Tuning an antibody against a bacterial DUF2958 protein

The target was a bacterial protein containing a DUF2958 domain. Its site combined strands, loops and short stretches of helix, with aromatic and aliphatic side chains lying among several acidic ones. The binder was an antibody Fv, made of a heavy-chain and a light-chain variable domain.

Target sequence: MKLMTQEIRRLLPPLDSPAGQGGDAVAYAKYFTPDSSWSWWAVSFDGEDTFFGLVQGLETELGYFSLAELQSLRGPMGLAVERDLYWRPQPLREIAPDLFRRDPTERNPPGDHPARSPHVPNPT

Starting design: VH: EVQLVESGGGLVQPGGSLRLSCAASGFLFYFYTMNWVRQAPGKGLEWVGQIGSKFKGYTTHYAESVKGRFTISRDDSKNSLYLQMNSLKTEDTAVYYCARGGSASPSLSYWGQGTTVTVSS VL: DIVMTQTPLSLSVTPGQPASISCKSSQSLVDKYGRKFLNWVLQKPGQSPQRLIYEASFRSSGVPDRFSGSGSGTDFTLKISRVEAEDVGVYYCMQTLSSYTFGQGTKLEIK

Predicted complex (target, then binder):
């Protein structure tokens, strides 16, 4: 399964783009392990290998993750990472509202719209 | 549920050696950088070192105070982290904690209960 | 090594009142992507440490929203909006930019 498509590459802003920052940043792709509970949501990409976005394993964290590492990754039953074909782009604050709701010193305060997505911490 | 259980602590004389183990469960161990942190009696926390995940090539890093004396290793098939301590000094007396790295950012996201090492004549 | 300096080293607070802890680093903890390599860790009496805050301002799972972290560059702050009895312990800031180092710790007590 292709994790990076021409359409996703076109949609993802560069890593330093303001469009990929804060709770309003749109996740255009979701990746997941079919044999565990890990998920990755990509909001920006360097054009080569490095994504920025949300990583859900045991906790949900903002950070960088590698296209090549996702492509090589195998879960506990040996299954490869898949791209969620039913994913509809949505802002990070809808995926992980707790990360964007509460700190008055945050640079871009999130909107107050509850999300119903499950959240499980990610690998490292 | 996440668990990190350290073992192998005890009393050892200066110049001696000791091997600590940390058994992990409740998470995919091989995805995470793993760390050792110590706390001398009545003192603050001191990072000892780390070993990267399989995807980071198992690279190790150490605090200057332990370089050349301590070796961190892991066995992903056993969900286990190890600390080999050689040429022990009295200042190595501490509780030693196993700590899991962050999912995406460098951090110490979960900590074990610790094992006590006493280096004394 | 990056030196981490906490103030105050001890804090006695009436329940329900705010508390604030400062952490200063000997060099910037922010990279070119805006990531902040600053964490806050709490060690309650008789317990192992637990992570409270990562990347300066994000709460770990299960940490109450009365805890907030802020700051950038070399100056960082942990605030507790209303201290409760369960908040007693020693708070450490920790940098993860290079060869992880901790501040000296701040002991929080209830008076």
């Amino acid at each position: 399964m292709k994790l990076m498509t021409q359409e996703i590459r076109r949609l993802l802003p560069p890593l330093d783009s303001p469009a990929g920052q804060g709770g309003d940043a749109v996740a255009y792709a979701k990746y997941f392990t079919p044999d565990s509970s890990w998920s990755w949501w990509a909001v920006s990409f360097d054009g080569e290998d490095t994504f920025f976005g949300l990583v859900q394993g045991l906790e949900t964290e903002l950070g960088y993750f590698s296209l090549a590492e996702l492509q090589s990754l195998r879960g506990p039953m040996g299954l490869a990472v898949e791209r969620d074909l039913y994913w509809r782009p949505q802002p990070l604050r809808e995926i992980a509202p707790d990360l964007f709701r509460r700190d008055p010193t945050e640079r871009n305060p999130p909107g107050d719209h509850p999300a119903r997505s499950p959240h499980v911490p990610n690998p490292t | 549920e996440v668990q990190l259980v350290e073992s192998g602590g005890g009393l050892v004389q200066p110049g001696g050696s000791l091997r600590l183990s940390c058994a992990a469960s409740g998470f995919l161990f091989y995805f995470y950088t793993m760390n050792w942190v110590r706390q001398a009696p009545g003192k603050g926390l001191e990072w000892v070192g780390q070993i990267g995940s399989k995807f980071k090539g198992y690279t190790t890093h150490y605090a200057e105070s332990v370089k050349g004396r301590f070796t961190i290793s892991r066995d992903d098939s056993k969900n286990s982290l190890y600390l080999q301590m050689n040429s022990l000094k009295t200042e190595d007396t501490a509780v030693y904690y196993c700590a899991r790295g962050g999912s995406a950012s460098p951090s110490l996201s979960y900590w074990g209960q610790g094992t006590t090492v006493t280096v004394s004549s | 090594d990056i030196v981490m300096t906490q103030t105050p080293l001890s804090l006695s607070v009436t329940p329900g009142q705010p508390a604030s802890i400062s952490c200063k680093s000997s060099q910037s903890l922010v990279d070119k992507y805006g990531r902040k390599f600053l964490n806050w860790v709490l060690q309650k009496p008789g317990q192992s440490p637990q992570r409270l805050i990562y990347e300066a301002s994000f709460r770990s799972s299960g940490v109450p929203d009365r805890f907030s972290g802020s700051g950038s560059g070399t100056d960082f702050t942990l605030k507790i909006s209303r201290v409760e009895a369960e908040d007693v312990g020693v708070y450490y800031c920790m940098q993860t930019l290079s060869s992880y180092t901790f501040g000296q710790g701040t002991k929080l007590e209830i008076k």

Every structure and every change in binding described here came from computation, not from experiment. Residues are numbered sequentially along each chain, without an antibody numbering scheme.

In the starting model, heavy-chain CDR-H1 and CDR-H2 lay against target W38, E69 and L73, while CDR-H3 reached the strand around target E61. The light chain covered target L15, L62 and Y64. Each variant was made from the best design so far, the incumbent, and compared with it.

1. Heavy-chain F31M, in CDR-H1, was predicted to be very helpful. The phenylalanine had packed against target W38 and L73, and methionine kept both while also reaching W40. The pose shifted, and heavy-chain S103 stopped packing against target E61. A flexible side chain may have fitted this hydrophobic patch better than a rigid ring. The variant became the incumbent.

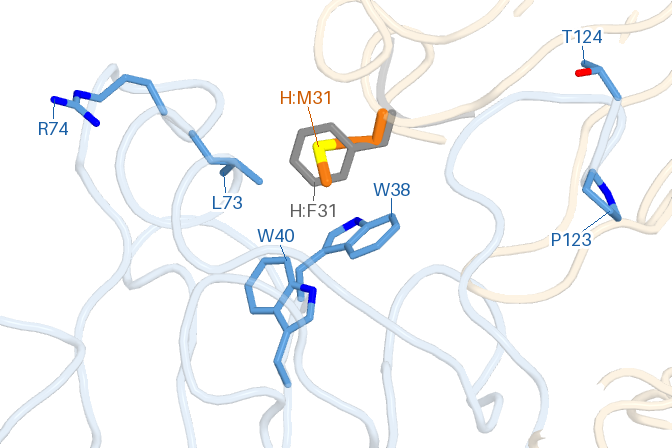
Heavy-chain F31M near target W38, W40 and L73, with the old side chain in gray, the new one in orange and target residues in blue. Only one of the repeated predictions is pictured each time, with dashes for its possible hydrogen bonds; the text counts only contacts that most of the models share.

2. Heavy-chain K56E, in CDR-H2, was computed to be strongly unfavorable. The lysine had formed a salt bridge with target E69. The variant could not be placed reliably on the target, so its contacts were unknown, but replacing an attraction with a repulsion between acids was a likely cause. K56 stayed.

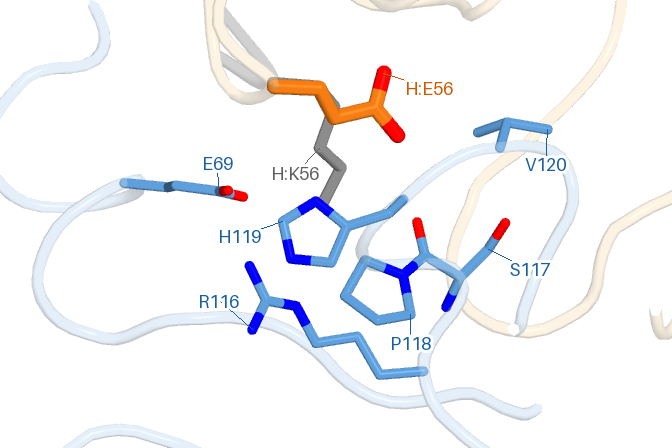
Heavy-chain K56E laid onto the earlier design's pose, with target E69, R116 and H119 among the residues drawn.

3. In CDR-H3, heavy-chain S103G was far inferior by the score. The serine had hydrogen-bonded to target E59 and to the backbone of L58 and E59, while its own backbone bonded to E61. No dependable pose emerged for the variant. Glycine lacks a hydroxyl and loosens the backbone, and either change could have unsettled the loop. The serine was retained.

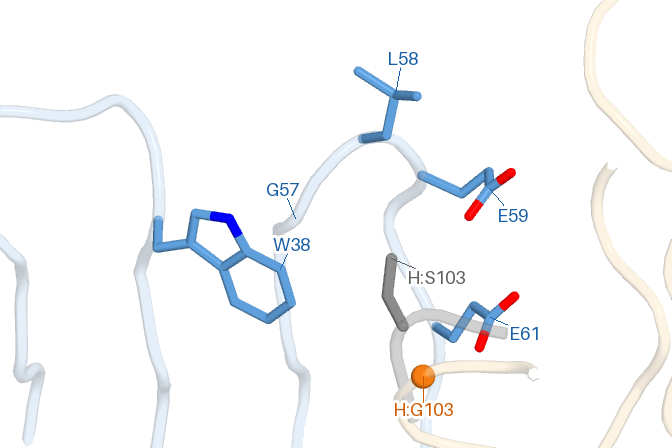
Heavy-chain S103G laid onto the earlier design's pose, beside target W38, L58, E59 and E61.

4. Light-chain D31I, in CDR-L1, was computed to be favorable. Neither aspartate nor isoleucine made a lasting contact with the target, but the pose shifted and heavy-chain A104 gained a backbone-to-backbone hydrogen bond with target Y64. The benefit therefore seemed indirect, perhaps from a change in loop shape or from removing a negative charge near an acidic site. This substitution was carried forward alongside heavy-chain F31M.

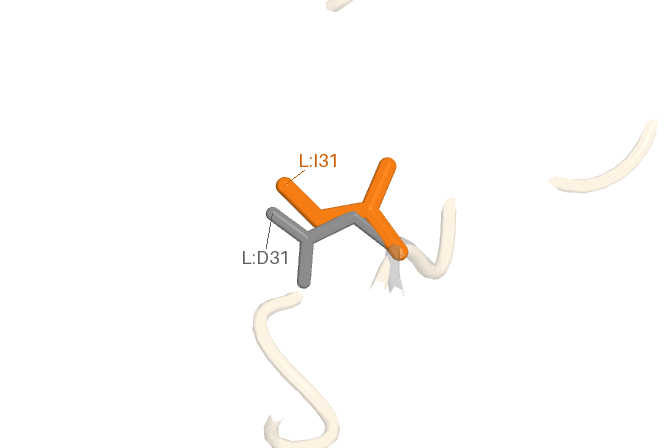
Light-chain D31I, with the old binder laid onto the new pose and no target residue close enough to draw.

5. Back in CDR-H1, heavy-chain M31L was predicted to be very harmful. Leucine touched target W38 and L73, just as methionine did in the incumbent, so the local contacts did not explain the drop. The pose did move, and heavy-chain A104 lost its backbone bond to target Y64. With both phenylalanine and leucine ranking below methionine, the patch appeared to prefer a slender, unbranched side chain. M31 was kept.

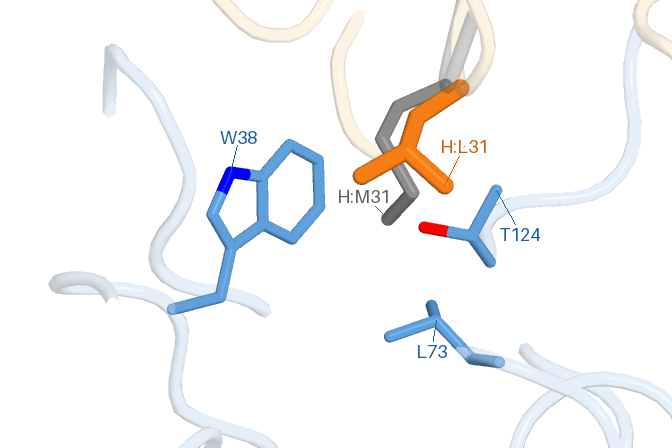
Heavy-chain M31L beside target W38, L73 and T124, with the old binder laid onto the new pose.

6. The CDR-L1 substitution light-chain R35F was predicted to be harmless, ranking about level with the incumbent. Arginine had rested against target Y64, and phenylalanine added F52. Heavy-chain M31, S103 and A104 gained contacts with target W40, E59 and E61, respectively. Meanwhile, heavy-chain A104 lost its bond to target Y64, light-chain Y54 its bond to the target L62 backbone, and light-chain D65 its packing against target R102. The gains and losses may have cancelled, and the incumbent stood.

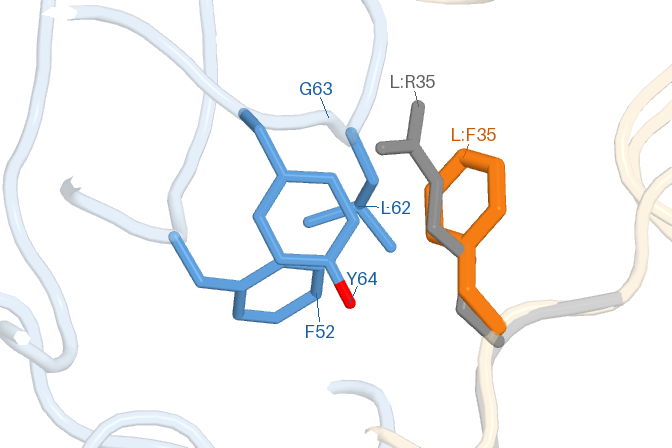
Light-chain R35F beside target F52, L62, G63 and Y64, with the old binder laid onto the new pose.

7. Heavy-chain G102Y, in CDR-H3, came out far inferior by the score. Glycine had only grazed target E61. Tyrosine packed against target F65 and E69 and hydrogen-bonded to E69, but it did so with the antibody in a different pose. The original arrangement probably had no room for the ring, a reminder that a residue can gain contacts while the whole design suffers. G102 remained.

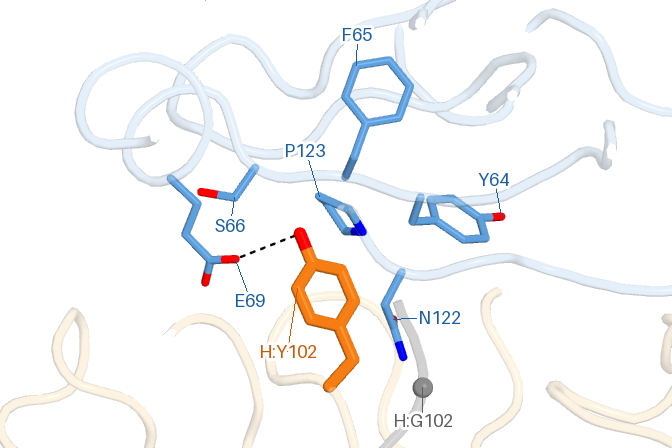
Heavy-chain G102Y near target Y64, F65, S66 and E69, with the old binder laid onto the new pose.

8. Further along that loop, heavy-chain A104G was computed to be unfavorable. Alanine had nestled against target V55 and G63 and made backbone hydrogen bonds with E61 and Y64. In a shifted pose, glycine kept only the bond to E61. The methyl group seemed to fill a small space and help hold the loop against the target strand, and it was left in place.

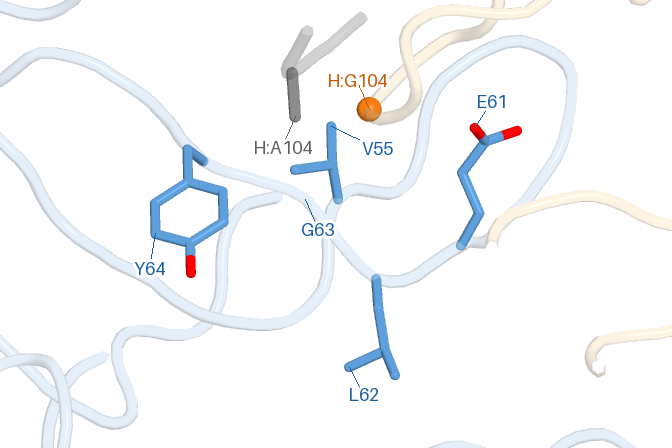
Heavy-chain A104G with target V55, E61, L62, G63 and Y64.

9. Heavy-chain K56N, in CDR-H2, was predicted to be very harmful. The salt bridge to target E69 disappeared, and asparagine found no stable partner. As the pose shifted, heavy-chain S103 gained a hydrogen bond to target E59, but bonds to the target backbone were lost from heavy-chain A104 and light-chain Y54 and R59. Since a neutral residue fared badly here as well as an acidic one, the lysine's positive charge and reach probably mattered in themselves. The incumbent was unchanged.

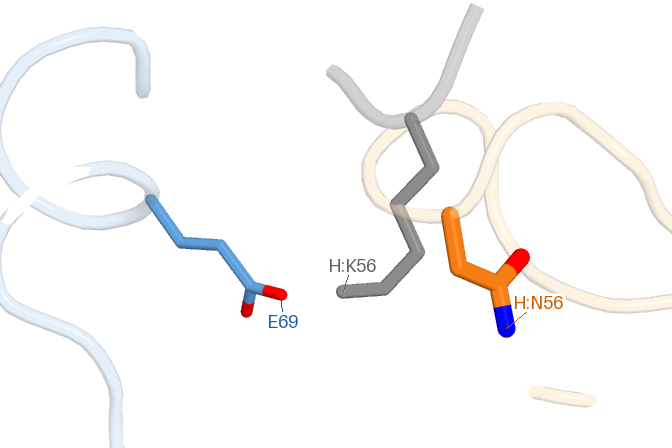
Heavy-chain K56N with target E69.

10. Light-chain R35Y, in CDR-L1, was computed to be roughly neutral. Where arginine had packed against target Y64, tyrosine merely brushed F52, L62 and G63. The pose shifted, with the same gains and losses elsewhere as for light-chain R35F. The position apparently tolerated a large aromatic residue without profiting from it, so R35 stayed.

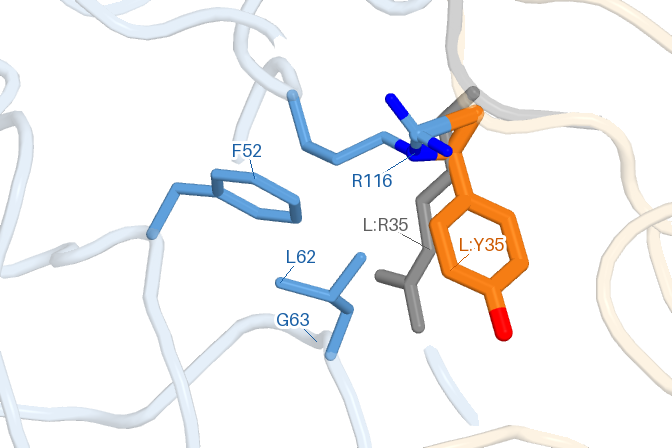
Light-chain R35Y near target F52, L62, G63 and R116, with the old binder laid onto the new pose.

11. Also in CDR-L1, light-chain Y33L was inferior by the score. Tyrosine had leaned on target L15, whereas leucine touched L15, D16 and Y64. However, the pose shifted, breaking the bonds from heavy-chain A104 to target Y64 and from light-chain Y54 to target L62, and parting light-chain D65 from target R102. Those losses may have outweighed the local gain, although similar ones had been offset in the aromatic variants at light-chain position 35. Y33 was retained.

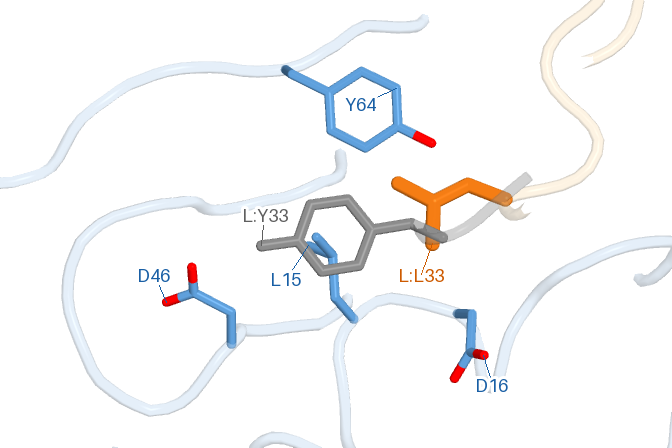
Light-chain Y33L with target L15, D16, D46 and Y64.

12. Heavy-chain F55L, in CDR-H2, was predicted to be helpful. Phenylalanine had contacted target L73, and leucine sat against both S72 and L73. In the shifted pose, heavy-chain S103 gained a hydrogen bond to target E61, while heavy-chain V2 and light-chain Y54 stopped packing against target L58 and E61, respectively. The smaller hydrophobic side chain may have let the loop settle more comfortably at the end of the target helix. This variant became the incumbent.

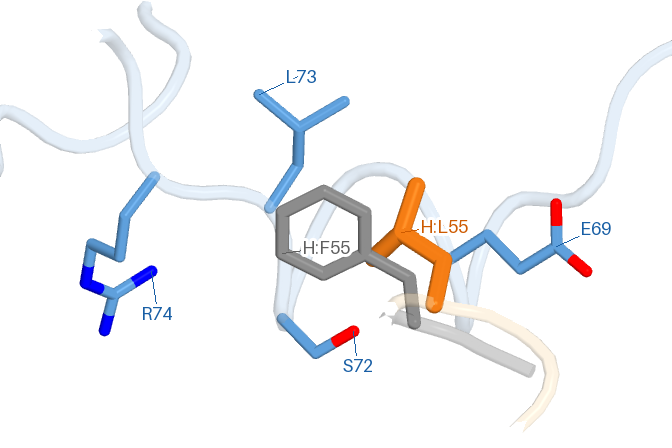
Heavy-chain F55L with target E69, S72, L73 and R74.

13. Light-chain R35D, in CDR-L1, was computed to be strongly unfavorable. Aspartate preserved the packing against target Y64 and even added a hydrogen bond to it. Yet the pose moved, heavy-chain S103 and A104 lost their bonds to target E61 and Y64, and light-chain E55 came away from target Y64. Because uncharged rings had been tolerated here, the likely problem was introducing a short acidic side chain, more than losing the positive charge. The substitution was dropped.

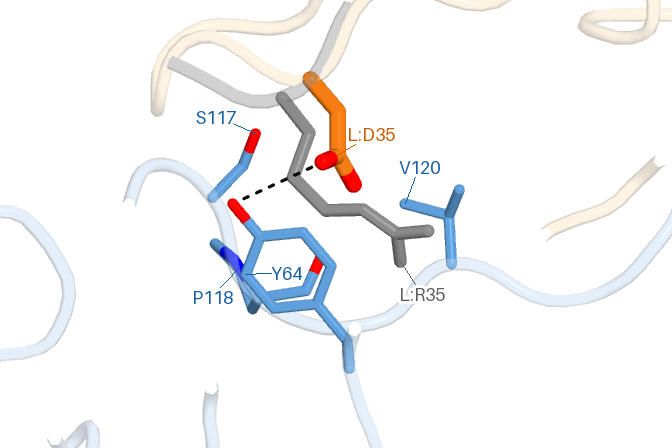
Light-chain R35D with target Y64, S117, P118 and V120.

14. Next door in CDR-L1, light-chain G34N was predicted to be harmless, with no clear gain. Neither residue held a consistent contact with the target, although the pose shifted. The position seemed to have room for asparagine but no partner for it, and the incumbent kept its glycine.

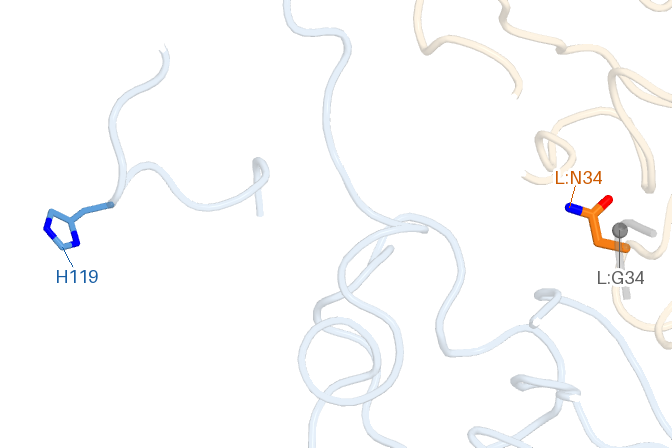
Light-chain G34N with target H119.

The best design overall was variant 12, which carried heavy-chain F31M and F55L together with light-chain D31I. It was far superior to the start by the score, and its interface was modelled with confidence.

Final design: VH: EVQLVESGGGLVQPGGSLRLSCAASGFLFYMYTMNWVRQAPGKGLEWVGQIGSKLKGYTTHYAESVKGRFTISRDDSKNSLYLQMNSLKTEDTAVYYCARGGSASPSLSYWGQGTTVTVSS VL: DIVMTQTPLSLSVTPGQPASISCKSSQSLVIKYGRKFLNWVLQKPGQSPQRLIYEASFRSSGVPDRFSGSGSGTDFTLKISRVEAEDVGVYYCMQTLSSYTFGQGTKLEIK

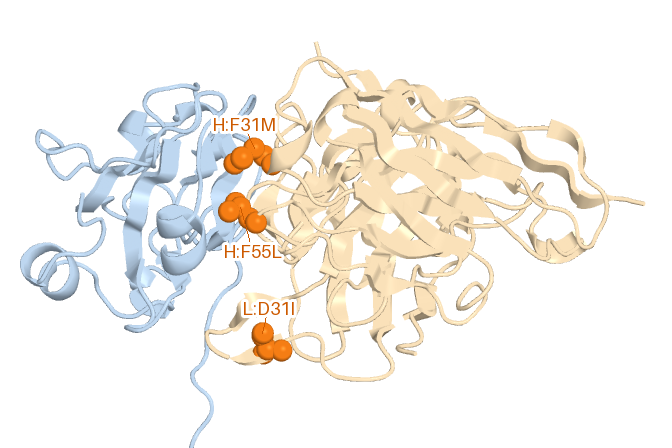
The whole final complex, with the target in pale blue, the binder in pale orange and the side chains that differ from the start as orange spheres.

Taken together, the predictions favored closely fitted hydrophobic side chains over target W38 and L73: methionine at heavy-chain 31 and leucine at heavy-chain 55. They favored lysine at heavy-chain 56, opposite target E69. In CDR-H3 they preferred a compact run of heavy-chain G102, S103 and A104, with serine bonding to target E61 and alanine packing against V55 and G63 while pairing with the Y64 backbone. That backbone bond vanished in several poorer variants, but also in neutral ones, so it did not decide the ranking alone.

On the light chain, the predictions preferred isoleucine to aspartate at 31 and tyrosine to leucine at 33, beside target L15, and they accepted arginine or an aromatic ring at 35. Light-chain R51 and R82 also formed modelled salt bridges with target E61 and D103, though neither was varied. The changes the predictions warned against were acidic residues at heavy-chain 56 or light-chain 35, asparagine at heavy-chain 56, leucine or phenylalanine at heavy-chain 31, a bulky ring at heavy-chain 102, and glycine at heavy-chain 103 or 104.